The target is a phage tail assembly protein from Lysinibacillus: MGKKEIKQVEVINENRLEKVFNEEGLENVIPLKRPVIFDGETFNEIVLDFEDMTGTDIEKAEAQFNAENPQNSLVMVKEMSKPFLAIVAAKAAKVHVDLIRSLSAPDYAKITTRTSFFLLSGK

The starting design is a 73-residue minibinder: SSSSLSREEIEAEAKRYIEEAKAKAKSTGASPEDVALVQSFAEMYADNIDSLDDKDLVQSLKPAQKLYYRIAQ

Predicted complex (target, then binder):
Amino acid sequence: MGKKEIKQVEVINENRLEKVFNEEGLENVIPLKRPVIFDGETFNEIVLDFEDMTGTDIEKAEAQFNAENPQNSLVMVKEMSKPFLAIVAAKAAKVHVDLIRSLSAPDYAKITTRTSFFLLSGK
Amino acid sequence: SSSSLSREEIEAEAKRYIEEAKAKAKSTGASPEDVALVQSFAEMYADNIDSLDDKDLVQSLKPAQKLYYRIAQ
């Protein structure tokens, strides 16, 4: 009796998910909890434009990742690697990766987490 | 609106996909790459869930679902 009633979560379907996605709207602009100054410019937000990214951008991010540390070529799951995610996020935002890596820990975590969602789902 | 998803519903759905993906990976002998992906996603989710805002939580559903279907093939 009791355990079967917990399965009501299965009722959430792709139509409801897609509607929530559309109503939540803009995911490209990420306000920073702690603004950063980089190269004399103040950043209060990071704009992640994943829709303009190409396969070449991803290949370049992989090349940069491997070049940063020779052992990075052994990473099986780059999609969950913070150093790789930082490079991809920098390309999506059209900023230097050092800016992304200079963010406060909470802002860095938010940026890299959203980048992983893009890599896993294409959104 | 009456069709709005609560935070609790979204979290429960994502956790369900993650746990089912983990169970499926064990039962089918999934590739080392897929096992690592599932485990890494589960750890990221558990570590960050309380700090995810509503938009991030909603956006976690699609990758959680795709992870499950990737394993379930």

The site centres on a hydrophobic surface formed by target M76, V77, M80, F117 and L120, which binder helices 2 and 3 cover. Beside it, target K110 and R114 pair with binder D53 and D56, while the binder's N-terminal loop lies against target I12, R16 and V20. All structures and outcomes here are computational predictions, with no assay behind them. Each candidate is made from, and compared with, the best design so far, called the template.

## Candidate 1: K22L and K55R

Given K22L and K55R, the candidate is expected to roughly equal the template in binding. Binder position 22, in helix 1, has no stable target contact with either side chain. In helix 3, K55 grazes target E24, whereas R55 brings its positive charge near target R114, with no evident net penalty. Neither mutation is kept.

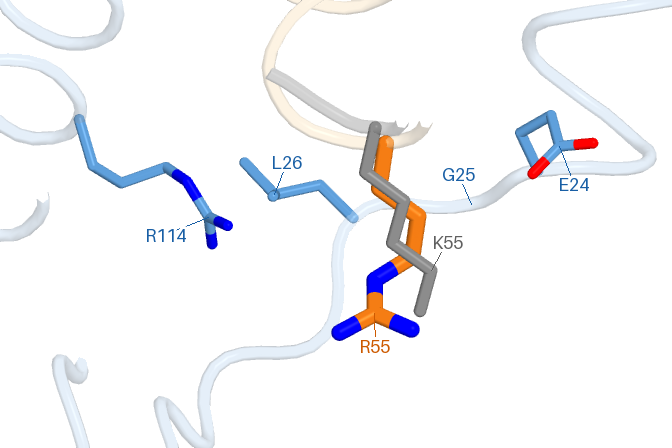
K55R with target E24, G25, L26 and R114, showing the old side chain in gray, the new in orange and target residues in blue. The close-ups each come from a single predicted structure, whose polar contacts are dashed; the text goes by what most predictions agree on, which may be fewer bonds.

## Candidate 2: V35I

The V35I variant keeps about the same predicted affinity. Neither valine nor isoleucine at this helix 2 position engages the target, so the added methyl group presumably has nothing to bind. Binder L61 loses its packing on target L17, and the template stands.

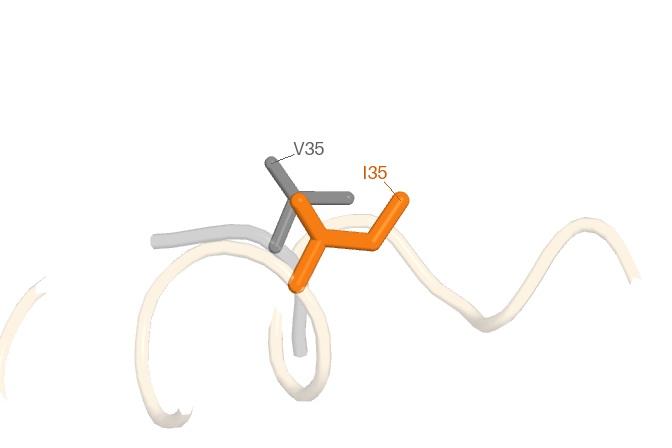
V35I, with no target residue near enough to be drawn.

## Candidate 3: L5V and F41M

L5V and F41M leave the modelled hold on the target much as it was. The shorter V5 retains target R16 and V20 but loses I12. In helix 2, M41 retains target M80 but gives up F117 and L120. The binder shifts, losing its salt bridges to target K110 and R114 while gaining contacts with target M76 and K82, which may compensate. The template is unchanged.

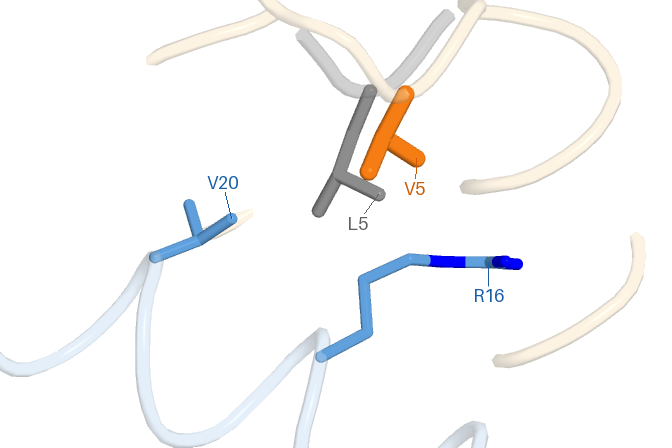
L5V with target R16 and V20, the old binder superposed on the new pose.

## Candidate 4: S3T and K55Q

In this model, S3T and K55Q appear to leave binding no better or worse. In the N-terminal loop, T3 drops the marginal contacts of serine with target R16 and K19. The neutral Q55 rests against target E27, while binder M44 leaves target T113. Neither mutation is carried forward.

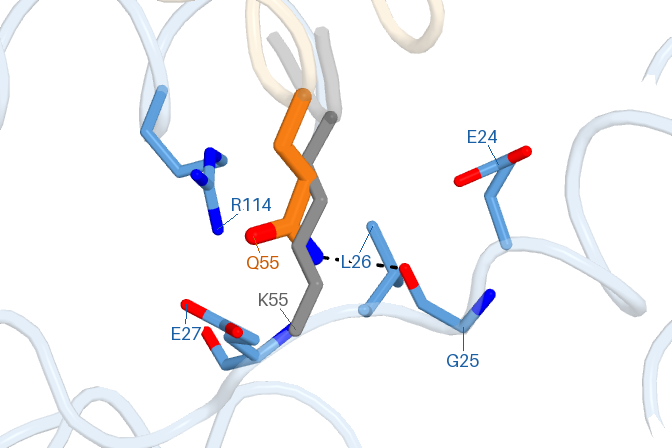
K55Q with target E24, G25, L26, E27 and R114.

## Candidate 5: F41L and P63A

Given F41L and P63A, the candidate is expected to fall far short of the template in binding. In the template, binder F41 covers target M80, F117 and L120, and P63 in helix 3 meets target F117, L120 and S121. The candidate cannot be placed reliably, so its contacts are unknown. Shrinking both side chains may strip too much from the same hydrophobic patch, though neither mutation can be blamed alone. Both are discarded.

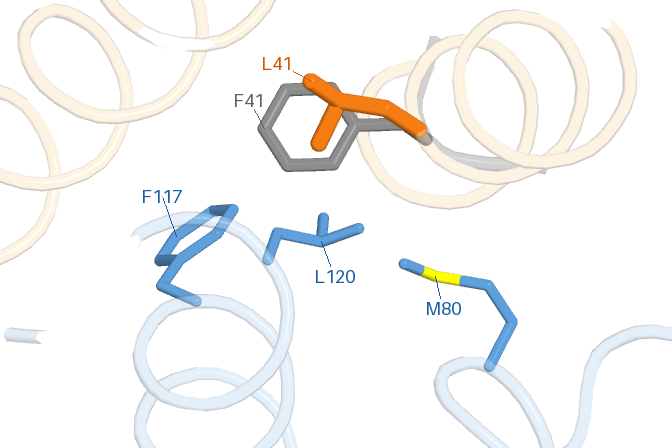
F41L with target M80, F117 and L120.

## Candidate 6: K55W

The K55W variant suffers a large loss of predicted affinity and is discarded. Lysine only brushes target E24, so losing that contact is an unlikely cause. No dependable bound structure emerges with tryptophan. Its bulky, rigid indole may fit poorly where flexible arginine and glutamine are tolerated.

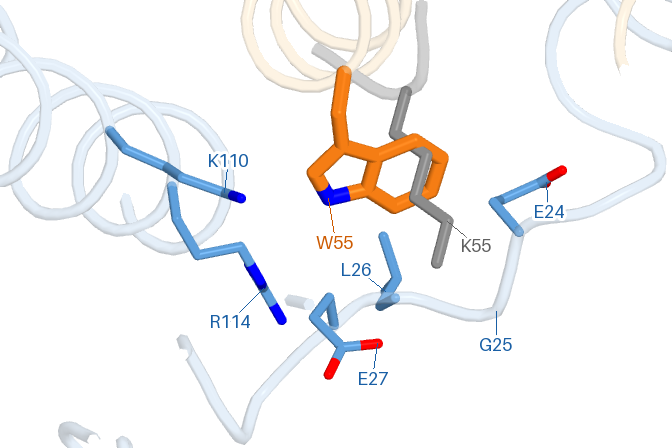
K55W with target E24, G25, L26, E27, K110 and R114.

## Candidate 7: A36E and K55Y

A36E and K55Y leave the modelled hold on the target tighter. In helix 2, E36 lies against target V77, which alanine scarcely reaches. Y55 settles against target F21 and R114, an aromatic and a cationic partner that both suit a tyrosine ring. Tyrosine may fit where the larger tryptophan does not, but its contribution cannot be separated from that of E36. The binder shifts, giving up packing on target V20, M76 and T113. Both mutations enter the template.

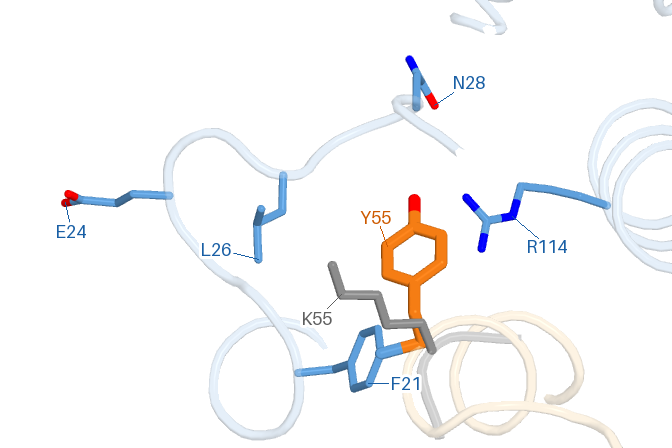
K55Y with target F21, E24, L26, N28 and R114.

## Candidate 8: N48E

In this model, N48E appears to make little difference to binding. Asparagine at this helix 2 position only skims target T113, while glutamate hydrogen-bonds to it and forms a salt bridge with target K82. The cost of desolvating a carboxylate may cancel these gains. N48 stays.

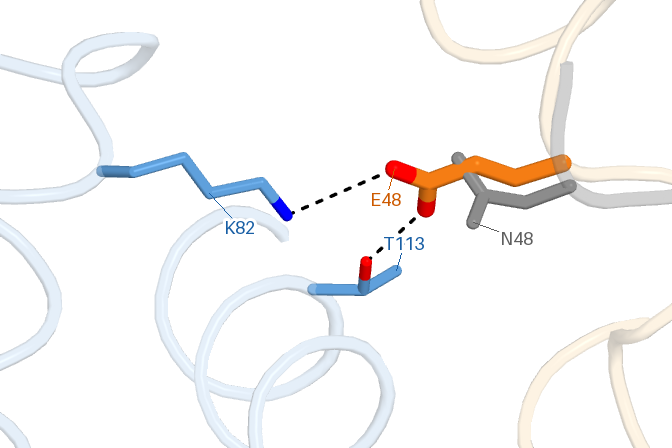
N48E with target K82 and T113.

## Candidate 9: D53W

Given D53W, binding is expected to fall far below that of the template. Binder D53, in the loop before helix 3, forms salt bridges with target K110 and R114. Tryptophan removes the charge and adds bulk, either of which could explain why no reliable complex is obtained. D53 is retained.

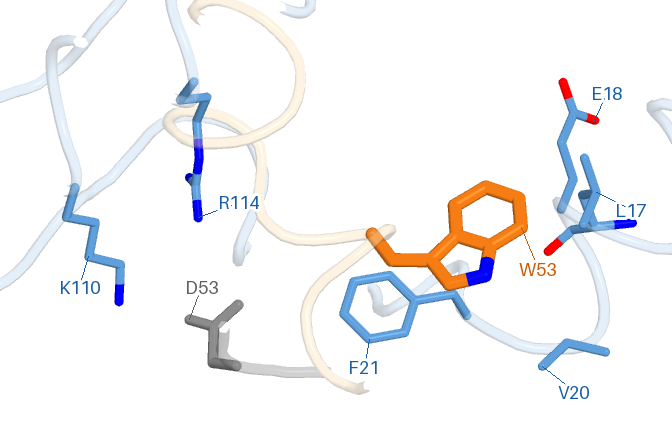
D53W superposed on the earlier design's pose, with target L17, E18, V20, F21, K110 and R114.

## Candidate 10: Y55M and V58A

The variant with Y55M and V58A loses predicted affinity. In the template, both helix 3 residues press on target F21, and Y55 also meets target R114. In the shifted complex, M55 lies against target E24 and E27, and A58 against target E24. Trading an aromatic partner for acidic ones probably suits these nonpolar side chains poorly. Neither mutation is kept.

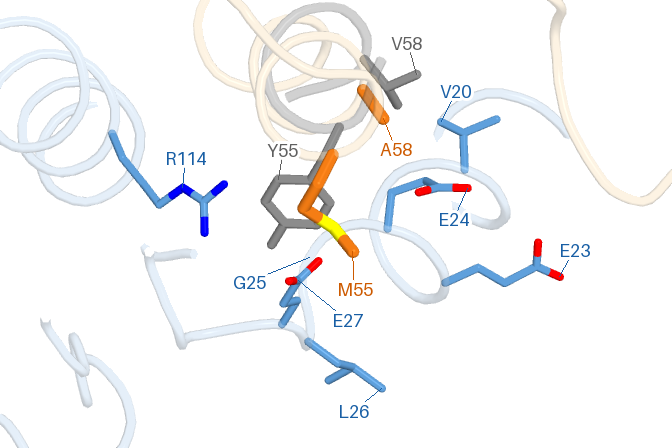
Y55M and V58A with target V20, E23, E24, G25, L26, E27 and R114.

## Candidate 11: P63M

P63M tightens the binder's computed hold on the target. Proline contacts target F117 and L120, whereas methionine contacts only L120. Elsewhere, binder N48 gains a hydrogen bond to target T113, and binder D56 gains packing on target R114 and F117, while helix 2 loses contacts with target F117 and L120. This exchange does not clearly explain the gain, although removing a proline may let helix 3 form more regularly. M63 joins the template.

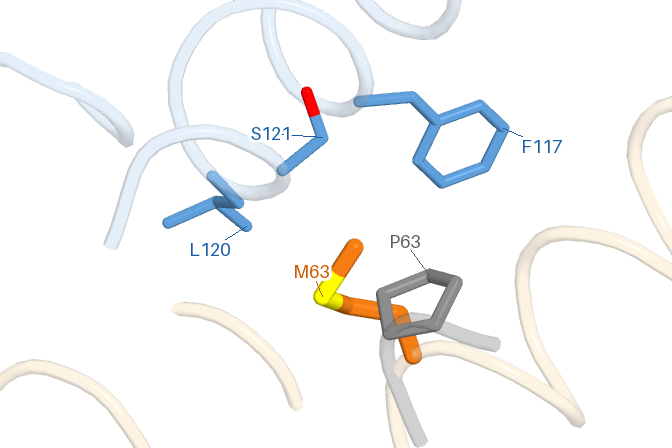
P63M with target F117, L120 and S121.

## Candidate 12: L5M and L61K

In this model, L5M and L61K appear to leave the binder better at binding. Where L5 rests on target I12, M5 makes a backbone-to-backbone hydrogen bond with it, which does not itself require methionine. In helix 3, L61 hardly reaches target I12 and L17, but K61 forms a salt bridge with target E14.

The binder repositions, bringing its I10 onto target I12 and its M44 onto target L85 and T112, while its K66 loses a hydrogen bond to target S121. Either mutation may drive the gain, and both are carried forward.

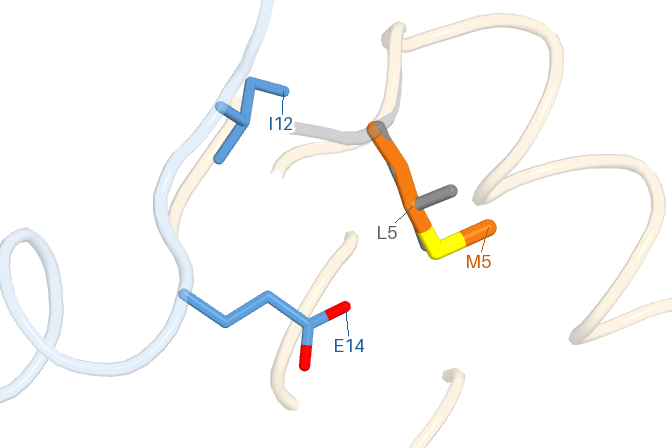
L5M with target I12 and E14, the old binder superposed on the new pose.

## Candidate 13: S2P and E36Y

Given S2P and E36Y, the candidate is expected to bind less well than the template. Near the binder's N-terminus, position 2 swaps a glancing contact with target N13 for one with E14. Y36 keeps glutamate's contact with target V77 and adds M76. These contacts do not explain the loss. Both mutations are dropped.

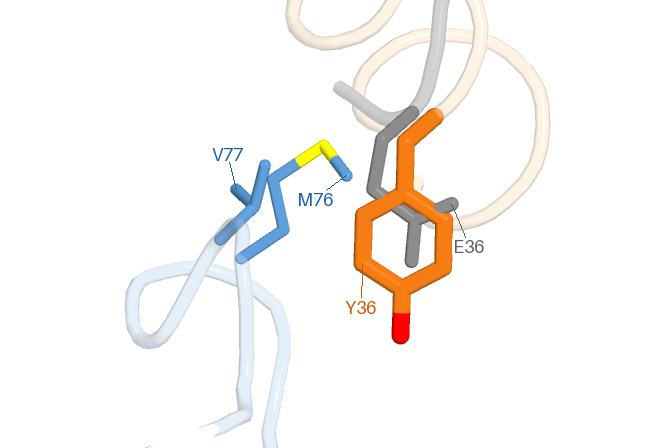
E36Y with target M76 and V77.

## Candidate 14: E33Y

The E33Y variant gains predicted affinity. In helix 2, E33 touches target M76 and pairs with target K123, but also sits near the like charge of target E79. Tyrosine gives up the salt bridge, covers target M76 and V77, and hydrogen-bonds to E79. Turning a repulsion into a hydrogen bond while burying nonpolar surface plausibly accounts for the gain. Binder M44 also moves from target T112 and T113 to K82. Y33 enters the template.

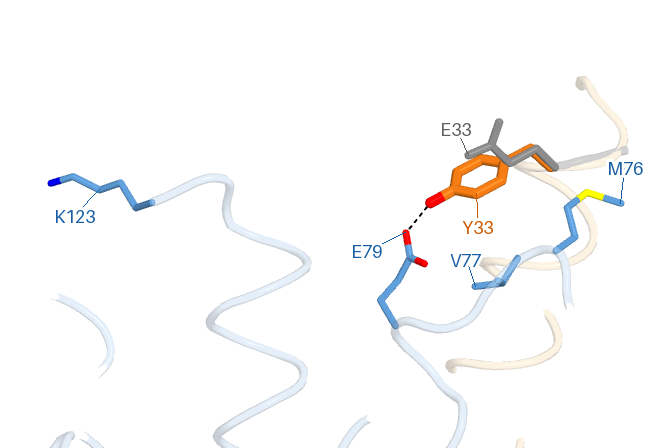
E33Y with target M76, V77, E79 and K123.

## Candidate 15: N48E

On this template, N48E leaves the modelled hold about as it was. Binder N48 now hydrogen-bonds to target K82, T113 and the backbone of A109. Glutamate makes a salt bridge with K82 and keeps the T113 bond but loses A109, apparently an even trade. Packing is gained on target M76, F117 and L120 and lost on K82, L85 and P106. The mutation is not kept.

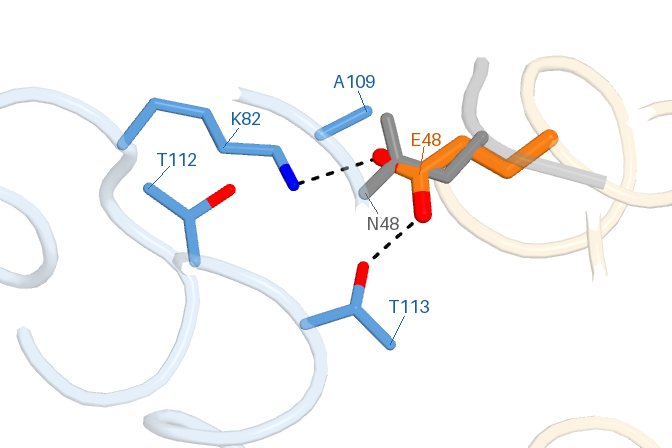
N48E with target K82, A109, T112 and T113.

## Candidate 16: E43D and N48E

In this model, E43D and N48E appear to leave binding essentially unchanged. Binder position 43, in helix 2, makes no lasting target contact with either acid. E48 again pairs with target K82 and T113 at the expense of A109, and binder D54 comes near the like charge of target E10. The template stands.

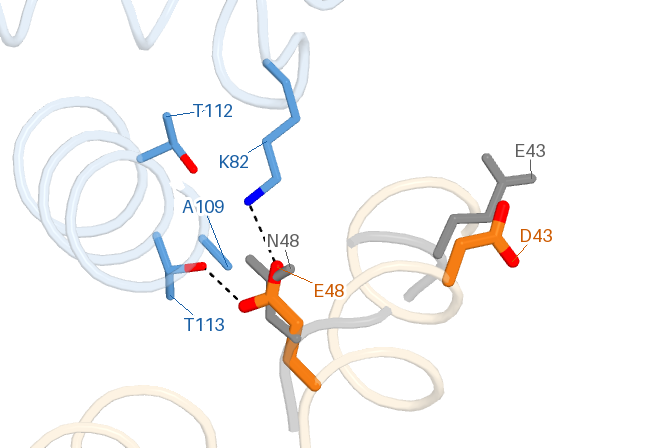
N48E and E43D with target K82, A109, T112 and T113.

## The final design

The best design is candidate 14, which carries L5M, E33Y, A36E, K55Y, L61K and P63M. Its interface is modelled with confidence, and it is predicted to bind far better than the starting design.

Its sequence is: SSSSMSREEIEAEAKRYIEEAKAKAKSTGASPYDVELVQSFAEMYADNIDSLDDYDLVQSKKMAQKLYYRIAQ

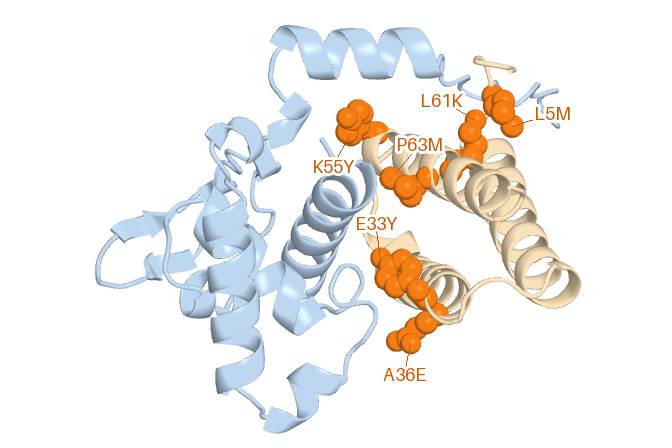
The final complex, with the target in pale blue, the binder in pale orange and side chains that differ from the start as orange spheres.

## What the target favors

The predictions favor a nonpolar binder face, with L37, F41, M44 and M63 covering target V77, M80, L85 and L120. Methionine is preferred to proline at position 63. Tyrosine suits the borders where hydrophobic and charged target residues meet: position 33 beside target M76, V77 and E79, and probably position 55 against target F21 and R114.

Around this face they favor complementary charge, with binder D53 and D56 facing the target's K110 and R114 patch, and binder K61 and K62 facing target E14 and E18. The gains from Y55 and K61 are seen only alongside E36 and M5, respectively. Position 48 accepts asparagine or glutamate, and the added salt bridge brings no predicted benefit. The changes to avoid are tryptophan at binder position 53 or 55, shrinking positions 41 and 63 together, and replacing Y55 and V58 together with smaller side chains.